Client: Which surface does this nanobody cover on its target, a Flavobacteriaceae acetyltransferase?

Target: MNTNPTPIIKKISARETHAVRHPVLRAGKPLNSCVFEGDDYENTFHLGLYVNQKLAAVASFLKNNHPLIPEKHQYQLRGMAVLHEFQKKGLGKEILNHAETILKQKNTDVIWCNTREGAVNFYRNCNFNIIGEPFVIKDIGLHFIMSKYLKV

Starting nanobody: QVQLVESGGGLVQAGGSLRLSCAASGFEHKLSRMAWYRQAPGKEREWVAAIYAFNLMKRYADSVKGRFTISRDNAKNTVYLQMNSLKPEDTAVYYCNVIVYPRGPKYGDYWGQGTQVTVSA

The predicted pose of the binder on its target:
Amino acid sequence: MNTNPTPIIKKISARETHAVRHPVLRAGKPLNSCVFEGDDYENTFHLGLYVNQKLAAVASFLKNNHPLIPEKHQYQLRGMAVLHEFQKKGLGKEILNHAETILKQKNTDVIWCNTREGAVNFYRNCNFNIIGEPFVIKDIGLHFIMSKYLKV
Amino acid sequence: QVQLVESGGGLVQAGGSLRLSCAASGFEHKLSRMAWYRQAPGKEREWVAAIYAFNLMKRYADSVKGRFTISRDNAKNTVYLQMNSLKPEDTAVYYCNVIVYPRGPKYGDYWGQGTQVTVSA
């Protein structure tokens, strides 16, 4: 049986990300909480990963510079999410690898994210590095700024 | 009160070396990132090198890779820039920059007064 021969990754709209953002990142909250600032900016793009025609994972990329990062051309990764039934199958890494190809073609120096403690090891396995002191957001927990340099 | 004081600039022949220092004082929180920038006459300020406190990762602009080394002395709260194989195009005012994240997403962005480096042909 071949249930997962090759996922398909393509650009999708901000609205299409809500099917994954909501159950994974905003469970139990109003659907409008899935609208992120910058989703519709000119240089923002969203990726969806499909398995057997089902949207399984999403990630969003905004042209935005972080104060800790001195390189000029940066993209912020936001809204990385994989549906629970598809987790721990390497799909998050696949969507990131696809995004990096796109970002290298845009001459991007650095990709960065603000992530919760539970995702730090995932990003380390994708060759991101922590670049600042961890910080606590009240009622949410410990957060980290992580970055990956795309030019060698 | 917060201060960044650069030193070590001067006049040097092409191919020579200089070591810049930046002493940081008055900070109540750990320095998150320390960096060097430079500004040549008539040009925009450009980034040269950075060092991150958390993991001691070092980053360099392409124009200085292999010639410049950034380092820090945590005990003295001082960052250094060792500049080797200097070229006339390295002539600039060099500025120390520090980013501090005391708690949460707010940050402080601090600059020194600059130190002149002049590289003669």
């Amino acid at each position: 049986m071949n249930t997962n021969p090759t996922p398909i990754i393509k650009k999708i709209s901000a609205r299409e990300t809500h099917a994954v953002r909501h159950p994974v990142l905003r469970a139990g909250k109003p659907l409008n909480s899935c609208v992120f600032e910058g989703d519709d900016y000119e240089n923002t793009f969203h990726l969806g990963l499909y398995v057997n025609q089902k949207l399984a994972a999403v990630a969003s990329f905004l042209k935005n510079n972080h104060p800790l990062i001195p390189e000029k051309h940066q993209y912020q990764l936001r809204g990385m999410a994989v549906l629970h039934e598809f987790q721990k199958k390497g799909l998050g890494k696949e969507i990131l690898n696809h995004a990096e190809t796109i970002l290298k073609q845009k001459n991007t120096d650095v990709i960065w994210c603000n992530t919760r403690e539970g995702a730090v090891n995932f990003y380390r396995n994708c060759n991101f590095n922590i670049i600042g002191e961890p910080f606590v957001i009240k009622d949410i927990g410990l957060h980290f700024i992580m970055s990956k340099y795309l030019k060698v | 009160q917060v201060q960044l004081v650069e030193s070590g600039g001067g006049l040097v022949q092409a191919g020579g070396s200089l070591r810049l220092s930046c002493a940081a004082s008055g900070f109540e929180h750990k320095l998150s990132r320390m960096a060097w920038y430079r500004q040549a006459p008539g040009k925009e300020r450009e980034w040269v090198a950075a060092i991150y406190a958390f993991n001691l990762m070092k980053r360099y602009a392409d124009s200085v890779k292999g010639r410049f080394t950034i380092s820090r002395d945590n005990a003295k709260n001082t960052v250094y820039l060792q500049m080797n194989s200097l070229k006339p195009e390295d002539t600039a005012v060099y500025y120390c920059n520090v980013i501090v994240y005391p708690r949460g997403p707010k940050y402080g962005d601090y600059w020194g007064q600059g130190t002149q480096v002049t590289v003669s042909a």

Consultant: Mainly two target loops, His66 to Glu71 and Asn129 to Pro134, plus Tyr149 on a strand. Numbering is sequential along each chain, not by an antibody scheme. The structures and binding effects are all predictions and may be mistaken.

Client: Each trial is compared with the parent, the best design so far. What does R59K do in CDR2?

Consultant: Predicted binding is weaker. Lysine keeps the salt bridge to the target's Glu71 but loses arginine's packing on Tyr149, and the binder's Tyr101 loses a hydrogen bond to the target's His66. Charge alone seems insufficient.

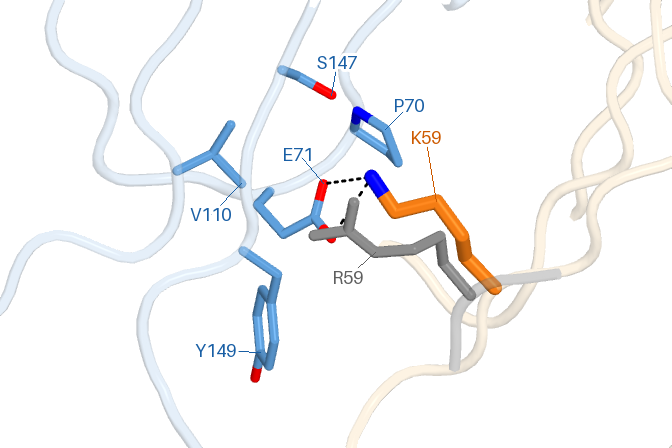
R59K near the target's Glu71 and Tyr149, with the old side chain gray, the new one orange and target residues blue. These views use one predicted model apiece and draw its polar contacts as dashes; a bond that most other predictions lack is treated as absent in the text.

Client: And Y52V, also in CDR2?

Consultant: Predicted binding is about the same. Tyrosine packs against the target's Leu68 and Ile131 and hydrogen-bonds to the Leu68 backbone, whereas valine only grazes them. New packing by the binder's Ala50 and Phe54 may compensate, though other contacts also go. Tyr52 stays.

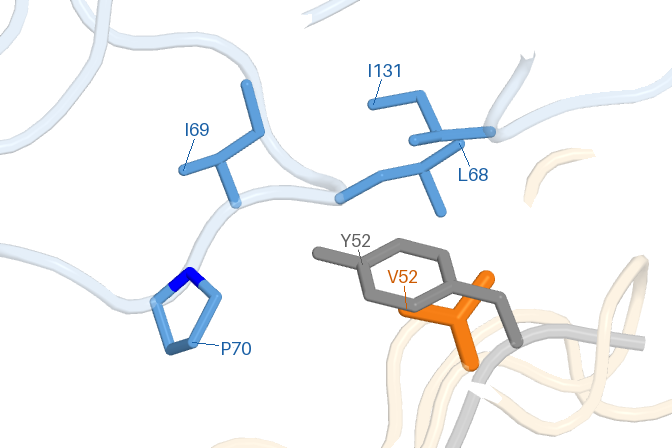
Y52V with the target's Leu68, Pro70 and Ile131.

Client: What about S32A in CDR1?

Consultant: The design is more likely to bind, by the model, and becomes the parent. Both residues only brush the target's Leu68, so dropping the hydroxyl probably acts indirectly. The binder's Tyr101 shifts from the target's His66 and Leu68 to Glu133, and framework Glu44 gains a salt bridge to the target's Lys72.

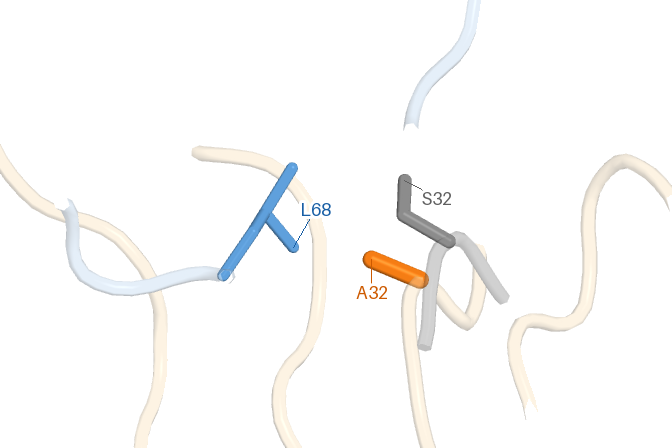
S32A beside the target's Leu68.

Client: How does R33S fare next door?

Consultant: Predicted binding is far weaker. Arginine's long side chain rests against the target's Leu68, and with serine the model finds no reliable placement for the nanobody. That reach may help seat the whole interface.

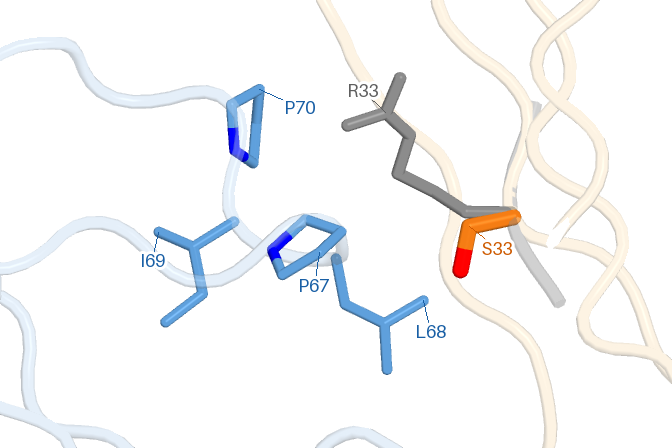
R33S laid onto the parent's pose, with the target's Pro67 to Pro70.

Client: What comes of K30P in CDR1?

Consultant: Predicted binding hardly moves, so lysine stays. Proline gives up the packing and salt bridge with the target's Glu133 and makes no lasting contact. That ion pair appears dispensable here.

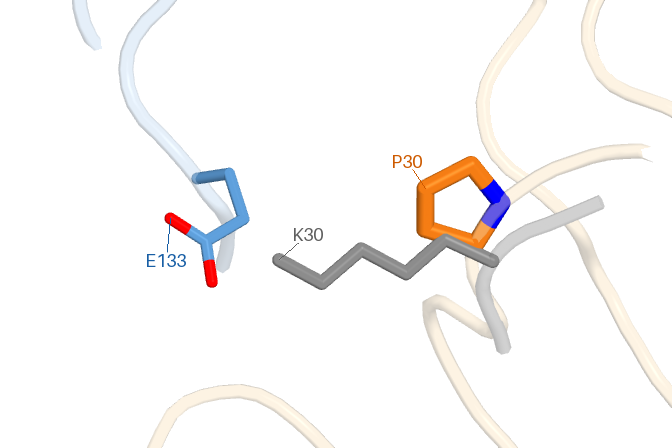
K30P near the target's Glu133.

Client: And I99L in CDR3?

Consultant: The design is about as likely to bind, by the model, and isoleucine stays. Leucine sits more snugly against the target's Pro67 and Leu68, but the binder's Arg33 stops packing there on Leu68, perhaps an even trade.

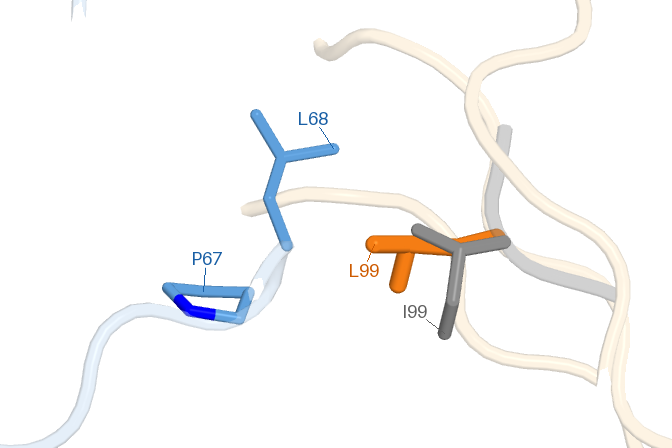
I99L with the target's Pro67 and Leu68.

Client: What happens with L56G+M57I in CDR2?

Consultant: Predicted binding is stronger, making this the parent. Neither leucine nor glycine at 56 holds a target contact. Methionine at 57 lies against the target's Ile131, while isoleucine lies against Asn129. The binder's Arg33 and Ala50 gain packing on the target's Pro70, and its Phe54 on Ile131. The loop may settle better, but neither change can be credited separately.

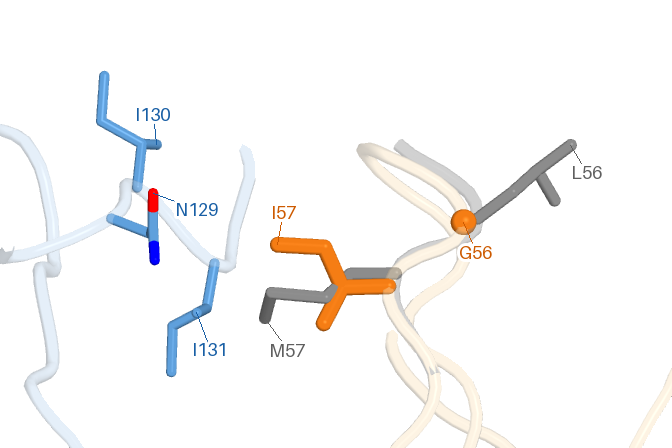
L56G+M57I with the target's Asn129, Ile130 and Ile131.

Client: What does Y107I do in CDR3?

Consultant: It makes the design much less likely to bind, by the model. Tyrosine spans the target's His66, Pro67 and Leu68, but isoleucine covers only Pro67, and the new Pro70 contacts disappear. This stretch seems to need a broad ring.

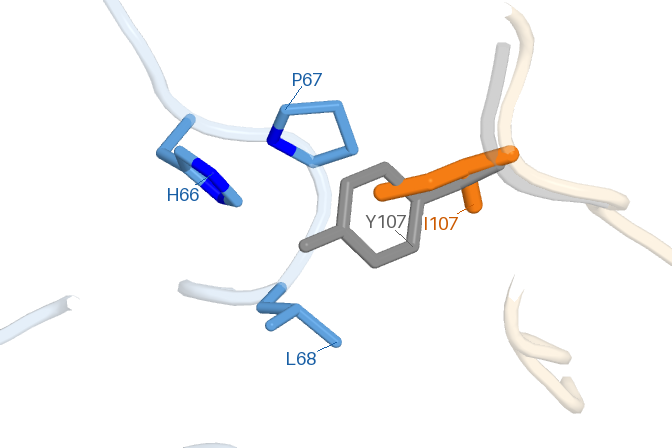
Y107I against the target's His66, Pro67 and Leu68.

Client: How about R59Q?

Consultant: Predicted binding is much weaker. Neutral glutamine cannot form arginine's salt bridge with the target's Glu71, and it scarcely meets that residue or Tyr149. Losing both charge and packing plausibly explains the drop.

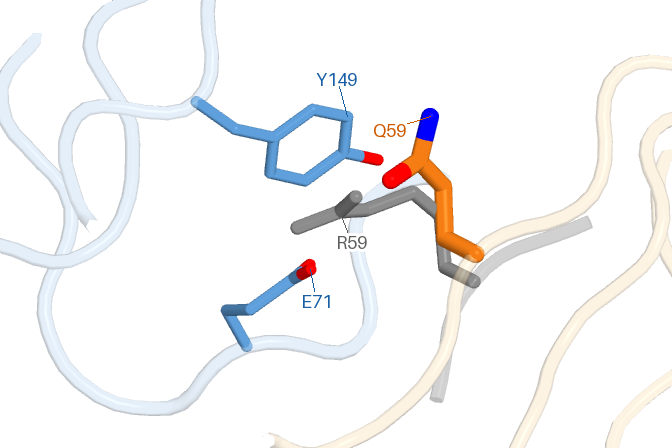
R59Q with the target's Glu71 and Tyr149.

Client: And R59M?

Consultant: Again, predicted binding is far weaker. No dependable bound arrangement emerges. Methionine is long but uncharged, so the target's Glu71 and Tyr149 appear to favor arginine's flat, positive tip over mere length.

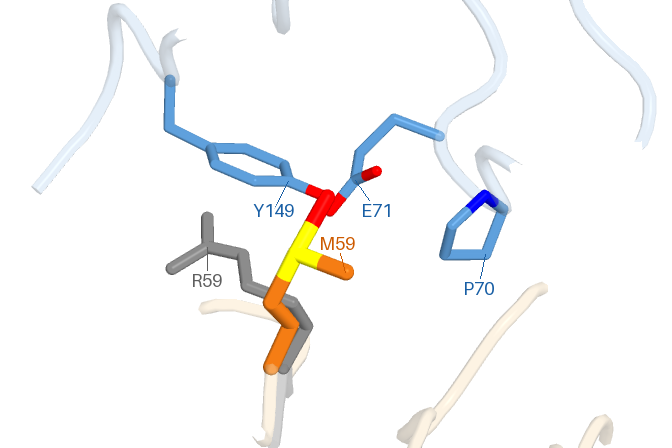
R59M with the target's Pro70, Glu71 and Tyr149.

Client: What is the effect of K30Y?

Consultant: By the model, the design is far less likely to bind. Tyrosine trades the salt bridge to the target's Glu133 for a glancing touch, and the binder's Ala50 and Phe54 lose packing. Since proline loses that bridge harmlessly in an earlier parent, the ring's bulk may be the trouble.

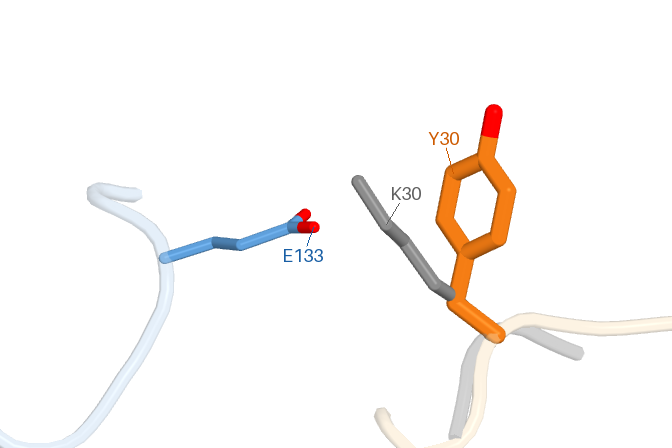
K30Y beside the target's Glu133.

Client: What about Y101S in CDR3?

Consultant: Predicted binding is essentially unchanged, and the parent stands. Tyrosine lies on the target's Gly132 and Glu133 and hydrogen-bonds to the Glu133 backbone, while serine hardly reaches it. Those contacts seem to add little.

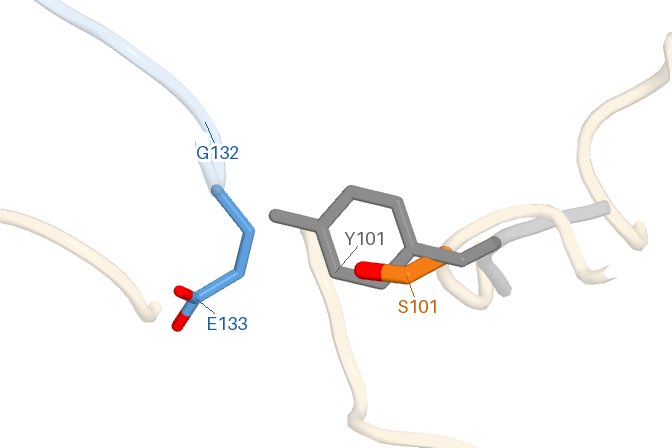
Y101S with the target's Gly132 and Glu133.

Client: And F54I in CDR2?

Consultant: Predicted binding is stronger, and this becomes the parent. Phenylalanine covers the target's Ile130 through Glu133. Isoleucine keeps all but Ile130, while the binder's Arg33 and Ala50 come off the target's Pro70. A compact hydrophobic group may fit better, but the contacts don't explain the gain.

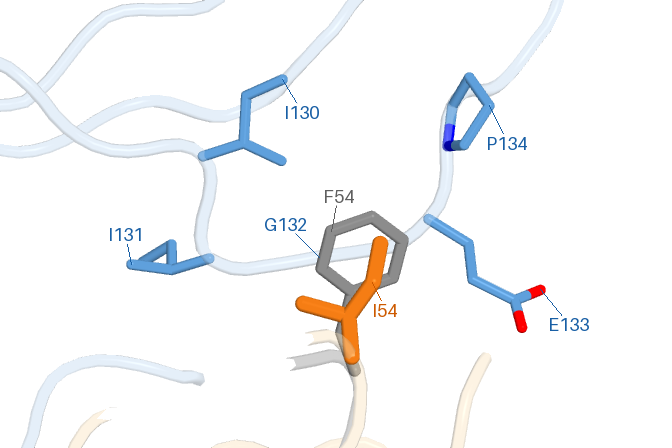
F54I against the target's Ile130 to Pro134.

Client: How does its neighbor's change, N55R, turn out?

Consultant: The design is less likely to bind, by the model. Asparagine hydrogen-bonds to the backbone of the target's Ile130, whereas arginine merely skims Asn129 and Ile130. The binder's Ile54 and Ile57 also lose packing, suggesting that a long side chain unsettles this loop.

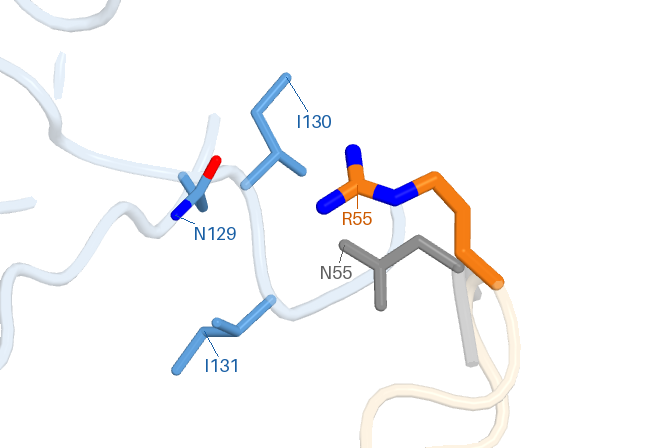
N55R with the target's Asn129, Ile130 and Ile131.

Client: What does Y101A do?

Consultant: Predicted binding stays level, so tyrosine remains. Alanine loses touch with the target's Gly132 and Glu133, while the binder's Ile54 picks up the target's Ile130. As with serine, the ring looks optional.

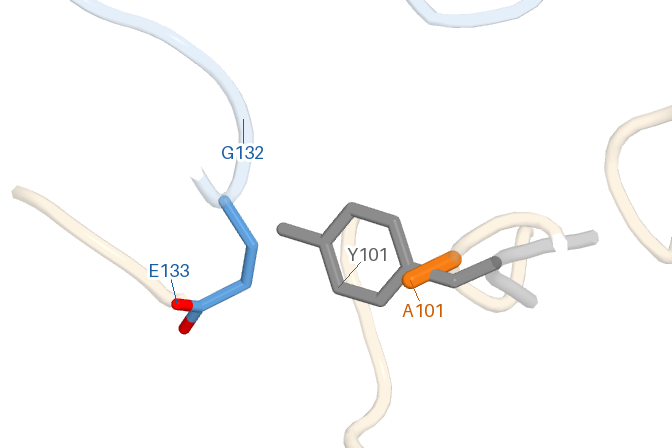
Y101A near the target's Gly132 and Glu133.

Client: And R33N?

Consultant: That design is much less likely to bind, by the model. In this parent, arginine packs against the target's Leu68 and hydrogen-bonds to its backbone. With asparagine, the nanobody has no trustworthy docked position. Like serine, it is polar but uncharged and probably too short.

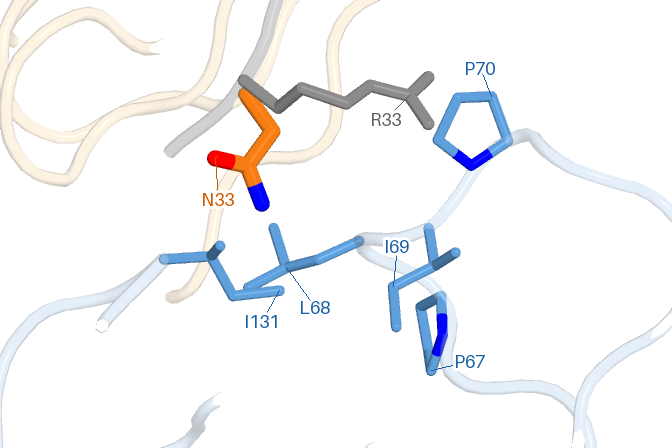
R33N laid onto the parent's pose, with the target's Pro67 to Pro70 and Ile131.

Client: What about N55W?

Consultant: Predicted binding is far weaker. Tryptophan loses the hydrogen bond to the target's Ile130 backbone, and the binder's Ile54 and Ile57 lose packing, as with arginine. A small amide likely suits this close approach better than either large residue.

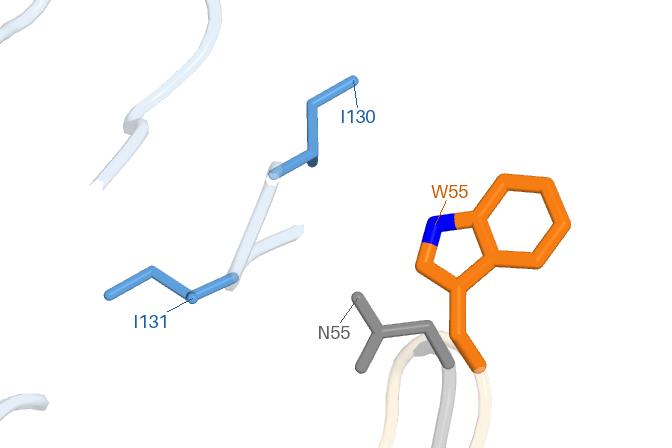
N55W with the target's Ile130 and Ile131.

Client: And I99L on the present parent?

Consultant: There is no real difference in predicted binding, so isoleucine stays. Both residues pack against the target's Leu68, as suits two hydrophobic side chains of equal size.

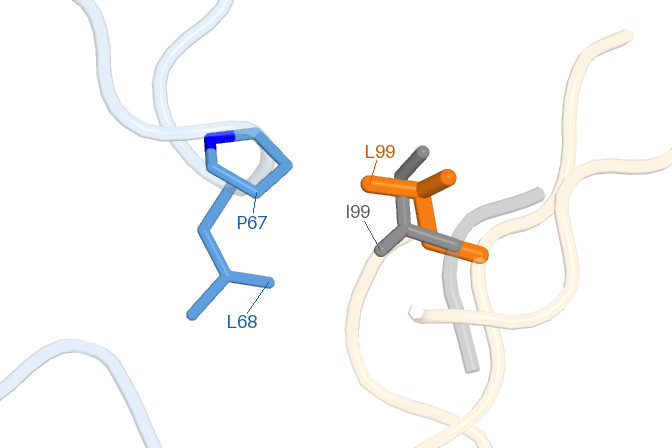
I99L in this parent, with the target's Pro67 and Leu68.

Client: Which design is best overall?

Consultant: The one carrying S32A+F54I+L56G+M57I, which is far more likely to bind than the starting nanobody, by the model.

Final nanobody: QVQLVESGGGLVQAGGSLRLSCAASGFEHKLARMAWYRQAPGKEREWVAAIYAINGIKRYADSVKGRFTISRDNAKNTVYLQMNSLKPEDTAVYYCNVIVYPRGPKYGDYWGQGTQVTVSA

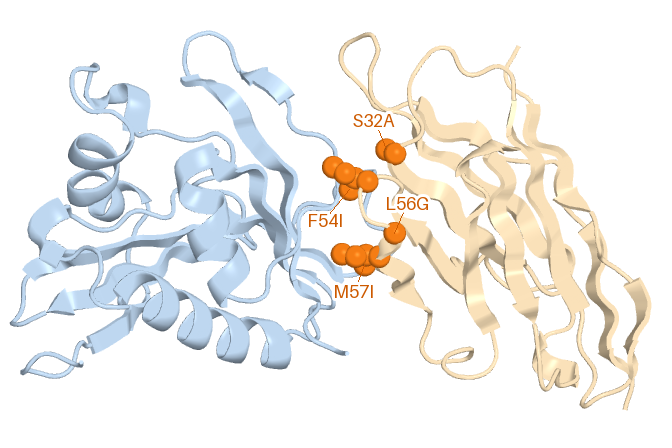
The whole final complex, with the target pale blue, the binder pale orange and side chains that differ from the start as orange spheres.

Client: So what does this target want from a binder?

Consultant: At the target's His66 to Leu68, the predictions favor the binder's long Arg33 and broad Tyr107, with isoleucine or leucine at 99. Near the target's Glu71 and Tyr149 they favor Arg59 over every replacement tried, although the final model shows only its Tyr149 packing and no salt bridge. Along the target's Asn129 to Glu133, they favor the binder's Asn55 for its backbone hydrogen bond and a compact, hydrophobic Ile54. Ala32 helps too, as do Gly56 and Ile57 together.

Binder position 101 tolerates small residues, 52 accepts valine and 30 accepts proline, despite the lost contacts. The predictions argue against short side chains at 33, uncharged ones or lysine at 59, large ones at 55, tyrosine at 30, and trading the ring at 107 for isoleucine.